# Mutating a nanobody against bacterial SUI1

The target is the bacterial putative translation initiation factor SUI1: MSDDSLVYSTGSGRINQQKEKSITPSDGYARVRRETKGRKGKGVIVISGLGLDNKALKELAKKLKKTCGSGGSVVDETIEVQGDKRDVIQQVLEKAGFKVKFTGG

The starting nanobody, numbered sequentially along its chain, is: QVQLVESGGGLVQAGGSLRLSCAASGSIDILGGMGWYRQAPGKQRDFLAVIAYGGRTEYADSVKGRFTISRDNAKNTAYLQMNSLKVEDTAVYYCAASEDVYEEMKYWGQGTQVTVSS

Modelled complex:
């Protein structure tokens, strides 16, 4: 007979998230670090500590990618932006009301 | 261009509560700040509250503890919950927004009337 369709629960998590907050609390600081892989100087800027839900993270990531002219994605509660445009990222975050800490150098 | 539309105003008795909403449309840019102001007849426009995209808030002393600002970033909507309303709260309430929370508000709604009767 025909194959059955497989029904999944949502991928990385349950639909029933914690009520109090599925979001790690923020102290008002966005933590920005540079990760380099390989030796070509193309890295990823990782932004954490945002205290935003997934929808807001995706909207902020969209703005960051557009402003930087690069790729990127939301990973868990972080945003990863390709490249090394630290100053552009800082400006976007500050205008959105975050204070910015650069971590890990 | 960003357009702001307030709703939720009306007549309420002193001691009552009212919730205002402000929906932003028109721009895809992040609104770094959204806030509420009010103006009674013959008076200057007063700041009430502001909320950053990142969630930080500030309140005027005159409403602290009675008013609560919040926002839904995915909907570009801000809210003002007003409790323990007094006759002195009677005014036109304006929503305002800016892309940069540290700059003066750039976009303004047309206002919604709140009237508190004794």
């Amino acid at each position: 007979m025909s194959d059955d369709s497989l029904v999944y629960s949502t991928g990385s998590g349950r639909i029933n998230q914690q009520k109090e907050k599925s979001i790690t609390p923020s102290d008002g600081y966005a933590r920005v670090r540079r990760e380099t892989k390989g030796r070509k100087g193309k890295g990823v800027i990782v932004i954490s500590g945002l205290g935003l839900d997934n929808k807001a993270l995706k909207e902020l990531a969209k703005k960051l990618k557009k402003t930087c002219g690069s790729g990127g994605s939301v990973v868990d509660e972080t945003i990863e932006v390709q490249g090394d445009k630290r100053d552009v990222i800082q400006q976007v975050l500050e205008k959105a009301g975050f204070k910015v800490k650069f971590t890990g150098g | 261009q960003v357009q702001l539309v307030e709703s939720g105003g009306g007549l309420v008795q002193a001691g009552g509560s009212l919730r205002l909403s402000c929906a932003a449309s028109g721009s895809i840019d992040i609104l770094g700040g959204m806030g509420w102001y009010r103006q009674a007849p013959g008076k200057q426009r007063d700041f009430l509250a502001v909320i950053a995209y990142g969630g930080r808030t500030e309140y005027a002393d005159s409403v602290k503890g009675r008013f609560t600002i919040s926002r839904d970033n995915a909907k570009n909507t801000a809210y003002l919950q007003m409790n323990s309303l007094k006759v002195e709260d009677t005014a036109v309430y304006y929503c305002a927004a800016s892309e940069d929370v540290y700059e003066e508000m750039k976009y303004w709604g047309q206002g919604t009337q709140v009237t508190v009767s004794s």

Every structure and every effect on binding described here comes from computation, not experiment.

## 1. Arg56Asn/Glu103Lys

The binder's Arg56, in CDR2, lies near the like-charged target Lys99, while Glu103 in CDR3 makes no lasting contact. Is binding preserved in the Arg56Asn/Glu103Lys variant?

Preserved and improved, by prediction, so this variant becomes the incumbent. The binder repositions, with Asn56 grazing target Ile15, Gly28 and Gly97 and Lys103 still making no stable contact. Relief of charge repulsion is a plausible reason, but neither mutation is tried alone.

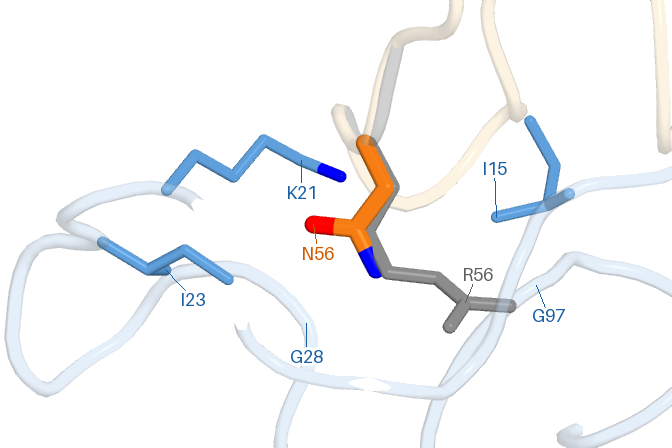
Arg56Asn near target Ile15, Gly28 and Gly97, with the old binder laid onto the new pose, the old side chain gray, the new one orange and target residues blue. In every panel, a dashed line is a polar contact in that particular model; the text follows the consensus of the predictions, so the two can differ.

## 2. Val101Asp

In CDR3, Val101 rests against target Ile15 and forms a backbone hydrogen bond with Lys95. How does Val101Asp alter the way the binder recognises the target?

Predicted recognition worsens sharply, and valine stays. No reliable binding arrangement emerges. A carboxylate is probably costly to pull out of water beside a hydrophobic side chain and a paired stretch of backbone.

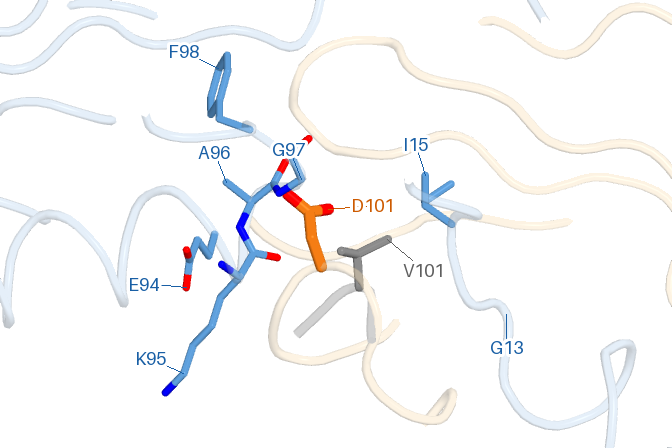
Val101Asp, overlaid on the earlier pose, near target Ile15 and Lys95.

## 3. Gly54Ser

Gly54 in CDR2 pairs its backbone with that of target Ala96. Does Gly54Ser give the target a stronger partner than the incumbent?

Yes, a stronger predicted partner, and Ser54 is carried forward. It keeps the Ala96 bond, adds a hydrogen bond to the backbone of target Gly97, and nestles against Gly97 and Phe98. Serine seems small enough to fit this close approach while offering a hydroxyl that glycine lacks.

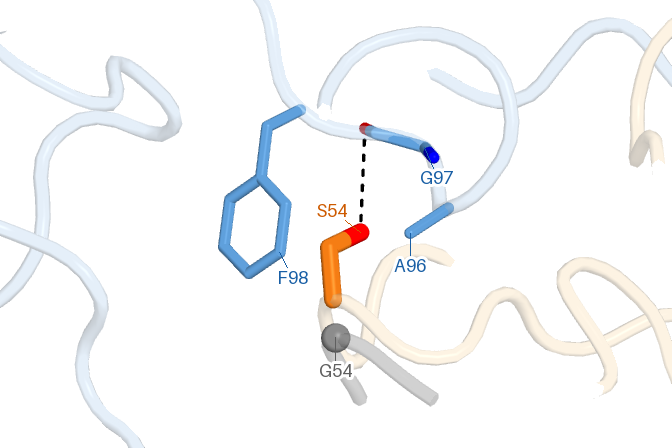
Gly54Ser beside target Ala96, Gly97 and Phe98.

## 4. Ile30Val

Ile30 in CDR1 leans on Glu59 and Lys63 in a target helix. Does Ile30Val weaken or strengthen the binder's grip?

Neither: the modelled grip is essentially unchanged, and the incumbent keeps Ile30. The binder shifts, and the shorter valine touches Lys63 but no longer Glu59. Charged residues have nonpolar stems, and covering some of that surface may be enough here.

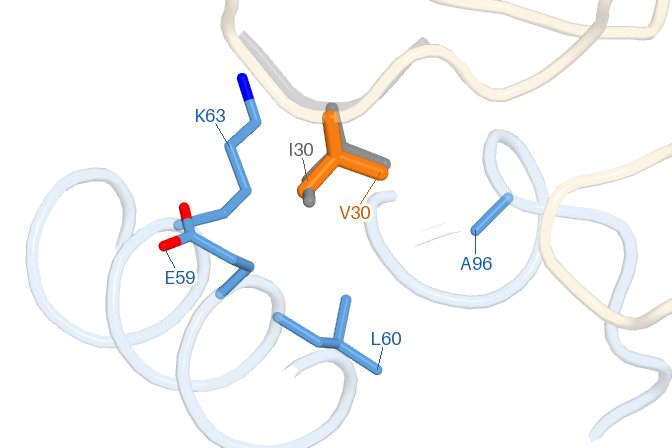
Ile30Val near target Glu59, Leu60 and Lys63.

## 5. Tyr53Leu/Ser54Leu

In CDR2, Tyr53 lies against target Leu52 and Ala96 and hydrogen-bonds to the backbones of Ala56 and Ala96. Its neighbour Ser54 bonds to Ala96 and Gly97 and touches Phe98. What does Tyr53Leu/Ser54Leu do to the interaction?

It loosens the predicted interaction drastically, and the pair is dropped. The binder finds no convincing placement. Leucine may fail to replace the broad ring at 53, crowd the backbone pairing at 54, or both.

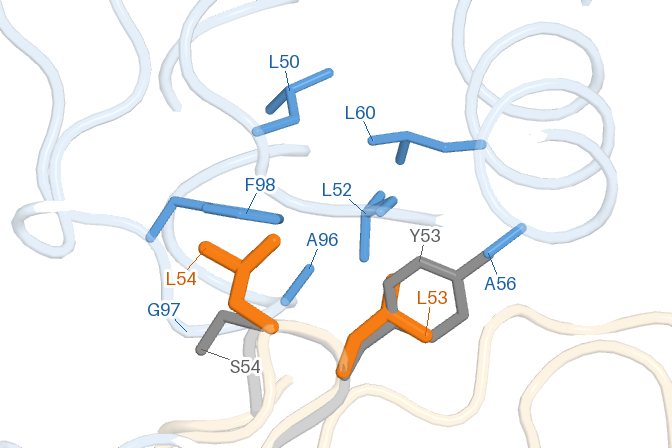
Tyr53Leu/Ser54Leu, overlaid on the earlier pose, near target Leu52, Ala56, Ala96 and Phe98.

## 6. Ile30Glu/Ile51Lys

Ile30 contacts target Glu59 and Lys63, whereas Ile51 in CDR2 only brushes Ile15. Ile30Glu/Ile51Lys: keep or toss?

Toss; computed binding is far worse, with no dependable model of the complex. Glu30 could be repelled by target Glu59. Position 51 usually faces into a nanobody's core, so lysine there might also unsettle CDR2. Either mutation could be responsible.

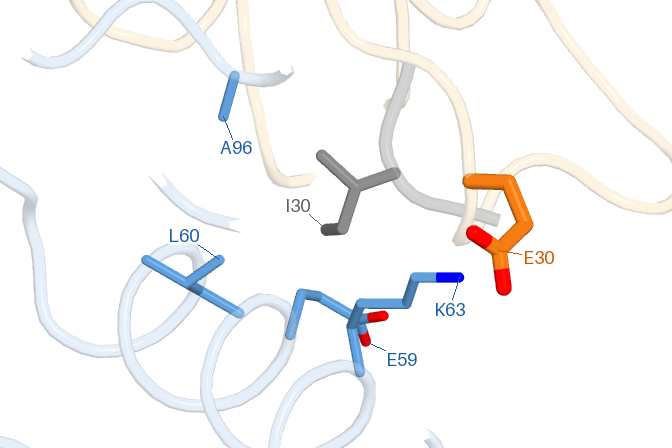
Ile30Glu, overlaid on the earlier pose, near target Glu59 and Lys63.

## 7. Glu58Tyr

The binder's Glu58, in CDR2, sits against target Gln17. Is binding preserved in the Glu58Tyr variant?

Yes, predicted binding is essentially preserved, and the incumbent stands. Tyr58 finds no consistent partner, the binder moves, and its Asp29 stops resting on target Lys63. The Gln17 contact appears to contribute little.

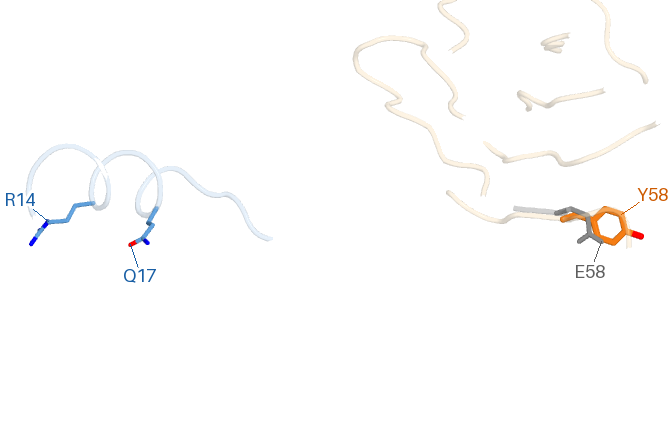
Glu58Tyr near target Arg14 and Gln17.

## 8. Ser54Ile

Ser54 hydrogen-bonds to the target backbone at Ala96 and Gly97 and fits against Gly97 and Phe98. How does Ser54Ile alter recognition?

Modelled recognition becomes much worse, so serine remains. The variant cannot be placed on the target with confidence. Since even glycine, which has no hydroxyl, supports a bound structure, the likelier problem is a bulky, branched side chain where the backbones must meet.

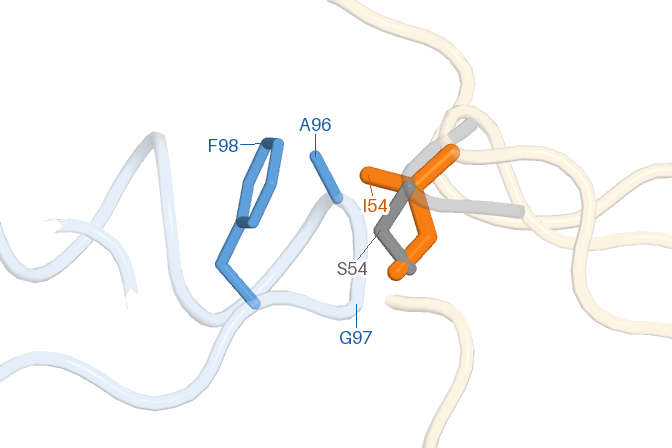
Ser54Ile beside target Ala96, Gly97 and Phe98.

## 9. Thr57Val

Thr57 in CDR2 makes only glancing contact with target Asn16 and Gln18. Does Thr57Val give the target a stronger partner than the incumbent?

No, an equivalent one by prediction, and threonine is retained. The binder shifts, and Val57 has no persistent contact. Swapping a hydroxyl for a methyl keeps the side chain's shape and probably matters little at the fringe of the interface.

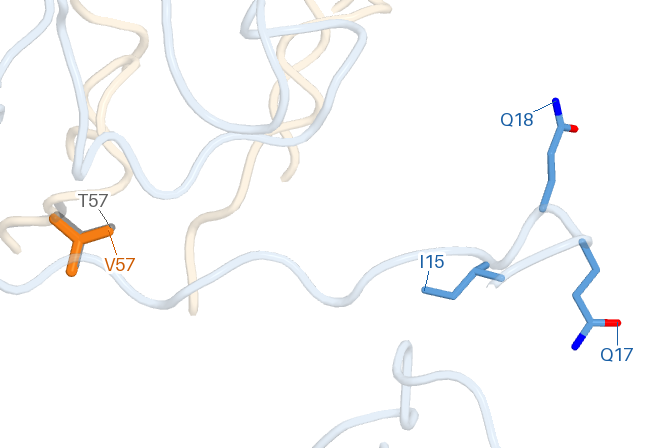
Thr57Val near target Ile15, Gln17 and Gln18.

## 10. Ser54Pro/Val101Ala

Ser54 bonds to the backbones of target Ala96 and Gly97, while Val101 bonds to that of Lys95 and touches Ile15. Does Ser54Pro/Val101Ala weaken or strengthen the grip?

It weakens the predicted grip, and neither mutation is kept. Pro54 still touches Gly97 and Phe98 but loses both hydrogen bonds, consistent with proline having neither a backbone NH nor a hydroxyl. Ala101 keeps the Lys95 bond but loses Ile15.

As the binder moves, its Asn56 also gives up a hydrogen bond to the Gly97 backbone, and its Phe47 meets target Gly13. The lost bonds may explain the decline, though the two mutations cannot be separated.

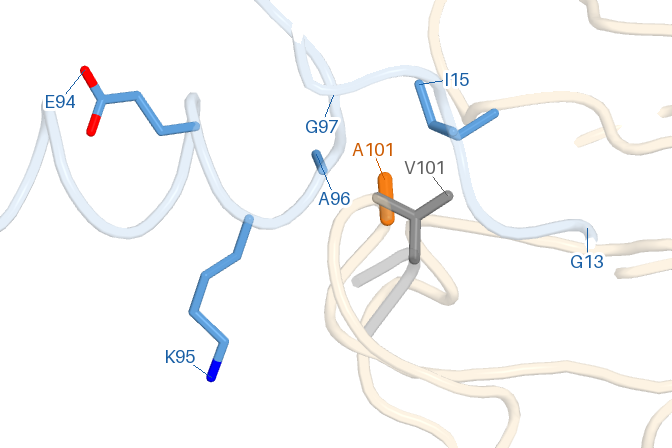
Val101Ala near target Ile15, Glu94 and Lys95.

## 11. Tyr53His

Tyr53 covers target Leu52 and Ala96 and bonds to the backbones of Ala56 and Ala96. What does Tyr53His do to the interaction?

It greatly loosens the computed interaction, so Tyr53 stays. No trustworthy bound structure results. Histidine is aromatic, but its smaller, more polar ring is probably a poor match for this hydrophobic patch.

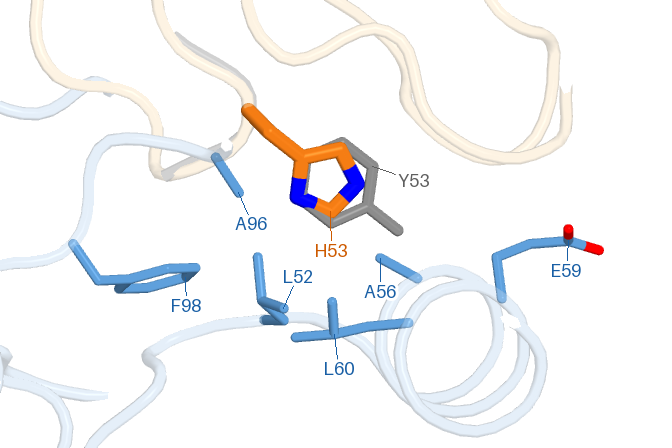
Tyr53His, overlaid on the earlier pose, near target Leu52, Ala56, Leu60 and Ala96.

## 12. Ile30Lys/Glu58Lys

Ile30 rests on target Glu59 and Lys63, and the binder's Glu58 on target Gln17. Ile30Lys/Glu58Lys: keep or toss?

Toss; predicted binding falls steeply, and the binder's position becomes uncertain. Both mutations make the binder more positive against a lysine-rich target, and Lys30 would sit close to Lys63. The earlier tolerance of tyrosine at 58 points tentatively to position 30, but lysine at 58 is not tested alone.

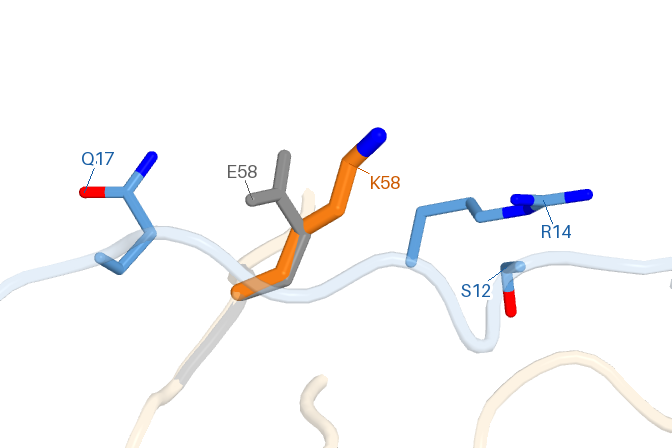
Glu58Lys, overlaid on the earlier pose, near target Ser12, Arg14 and Gln17.

## 13. Tyr102His

Tyr102 in CDR3 just skims target Arg14 and Glu94. Is binding preserved in the Tyr102His variant?

Preserved and improved in the prediction, making this the new incumbent. His102 hydrogen-bonds to the backbone of Glu94, and as the binder resettles, its Tyr53 also comes to rest on target Ala56. The compact ring seems better placed to bond with a backbone carbonyl, although the adjusted fit may contribute too.

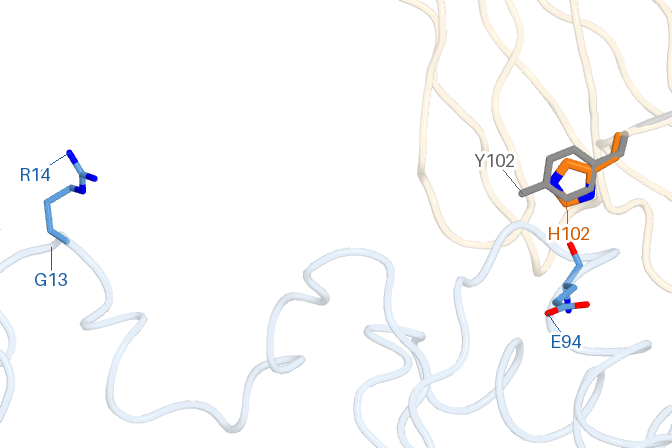
Tyr102His near target Gly13, Arg14 and Glu94.

## 14. Tyr53Phe

Tyr53 now lies against target Leu52, Ala56 and Ala96, with hydrogen bonds to the Ala56 and Ala96 backbones. How does Tyr53Phe alter recognition?

Predicted recognition is about the same, and the incumbent keeps tyrosine. Phe53 preserves the packing and the Ala96 backbone pairing, losing only the bond to Ala56. Set beside the histidine result, this suggests that the large hydrophobic ring matters more than the hydroxyl.

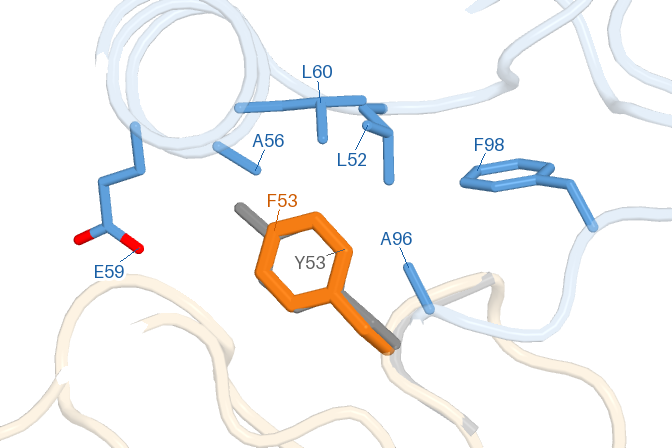
Tyr53Phe near target Leu52, Ala56, Leu60 and Ala96.

## 15. Ile30Asn/Ser54Glu

Ile30 touches target Glu59 and Lys63, and Ser54 bonds to Ala96 and Gly97 beside Phe98. Does Ile30Asn/Ser54Glu give the target a stronger partner than the incumbent?

No, a far weaker predicted partner, which is discarded. The modelling yields no credible complex. Glu54 would force bulk and charge into a site that has already rejected isoleucine, and Asn30 replaces a nonpolar contact with a polar one. Their separate effects are unknown.

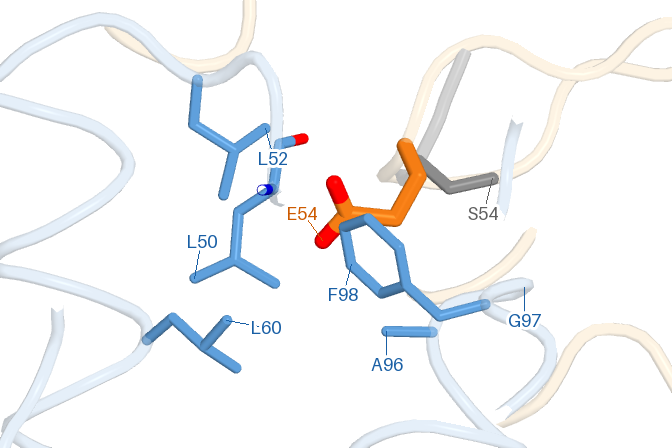
Ser54Glu, overlaid on the earlier pose, near target Ala96, Gly97 and Phe98.

## 16. Ile30Leu

Ile30 still lies along target Glu59 and Lys63. Does Ile30Leu weaken or strengthen the grip?

Neither; the expected grip barely changes, and Ile30 remains. Leu30 contacts target Leu60 instead. As with valine, an aliphatic side chain seems to serve here without needing one exact shape.

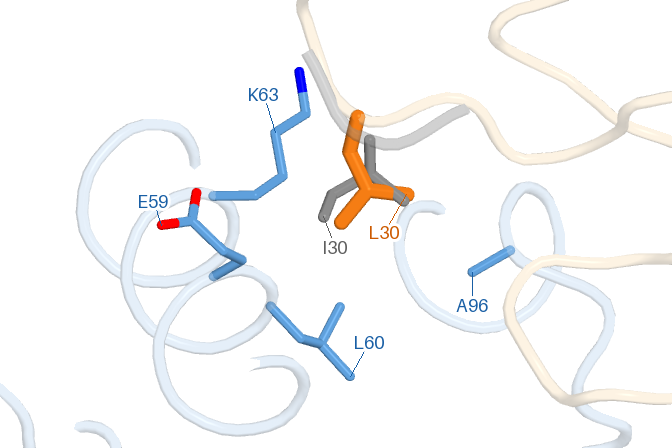
Ile30Leu near target Glu59, Leu60 and Lys63.

## What does this target want from a binder?

The best design is variant 13, which carries Gly54Ser/Arg56Asn/Tyr102His/Glu103Lys. It has a confidently modelled interface and is predicted to bind far better than the starting nanobody.

Its sequence is: QVQLVESGGGLVQAGGSLRLSCAASGSIDILGGMGWYRQAPGKQRDFLAVIAYSGNTEYADSVKGRFTISRDNAKNTAYLQMNSLKVEDTAVYYCAASEDVHKEMKYWGQGTQVTVSS

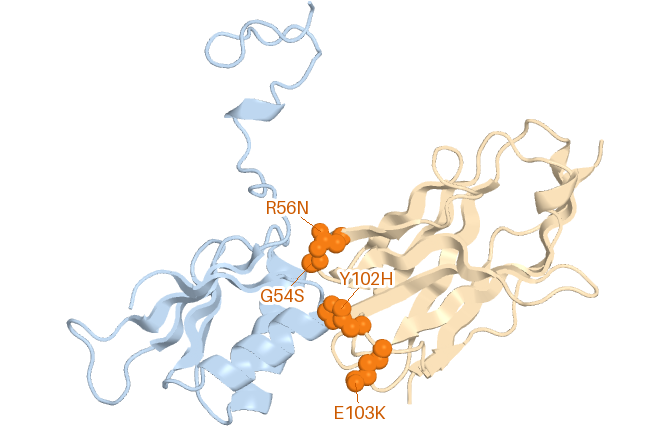
The final complex, with the target pale blue, the binder pale orange and side chains that differ from the start as orange spheres.

The predictions favor a binder that hydrogen-bonds to the target's backbone from Glu94 to Gly97. In CDR3, His102 bonds to Glu94 and Val101 to Lys95, against which Asp100 also rests. In CDR2, Tyr53 and Ser54 bond to Ala96, and Ser54 and Asn56 to Gly97.

The preferred side chains are a large hydrophobic ring at 53, either tyrosine or phenylalanine, over target Leu52, Ala56 and Ala96; a small residue at 54, with serine ahead of glycine; and histidine over tyrosine at 102. Position 30 accepts isoleucine, valine or leucine against the target helix, where the binder's Asp29 forms a salt bridge with Lys63 and its framework Ala74 touches Lys55. Positions 57 and 58 appear to offer little.

The predictions argue against histidine at 53, bulk at 54 and aspartate at 101. On less direct evidence, from combined mutations, they also disfavor proline at 54, polar or charged residues at 30, and a positive charge at 56 near target Lys99.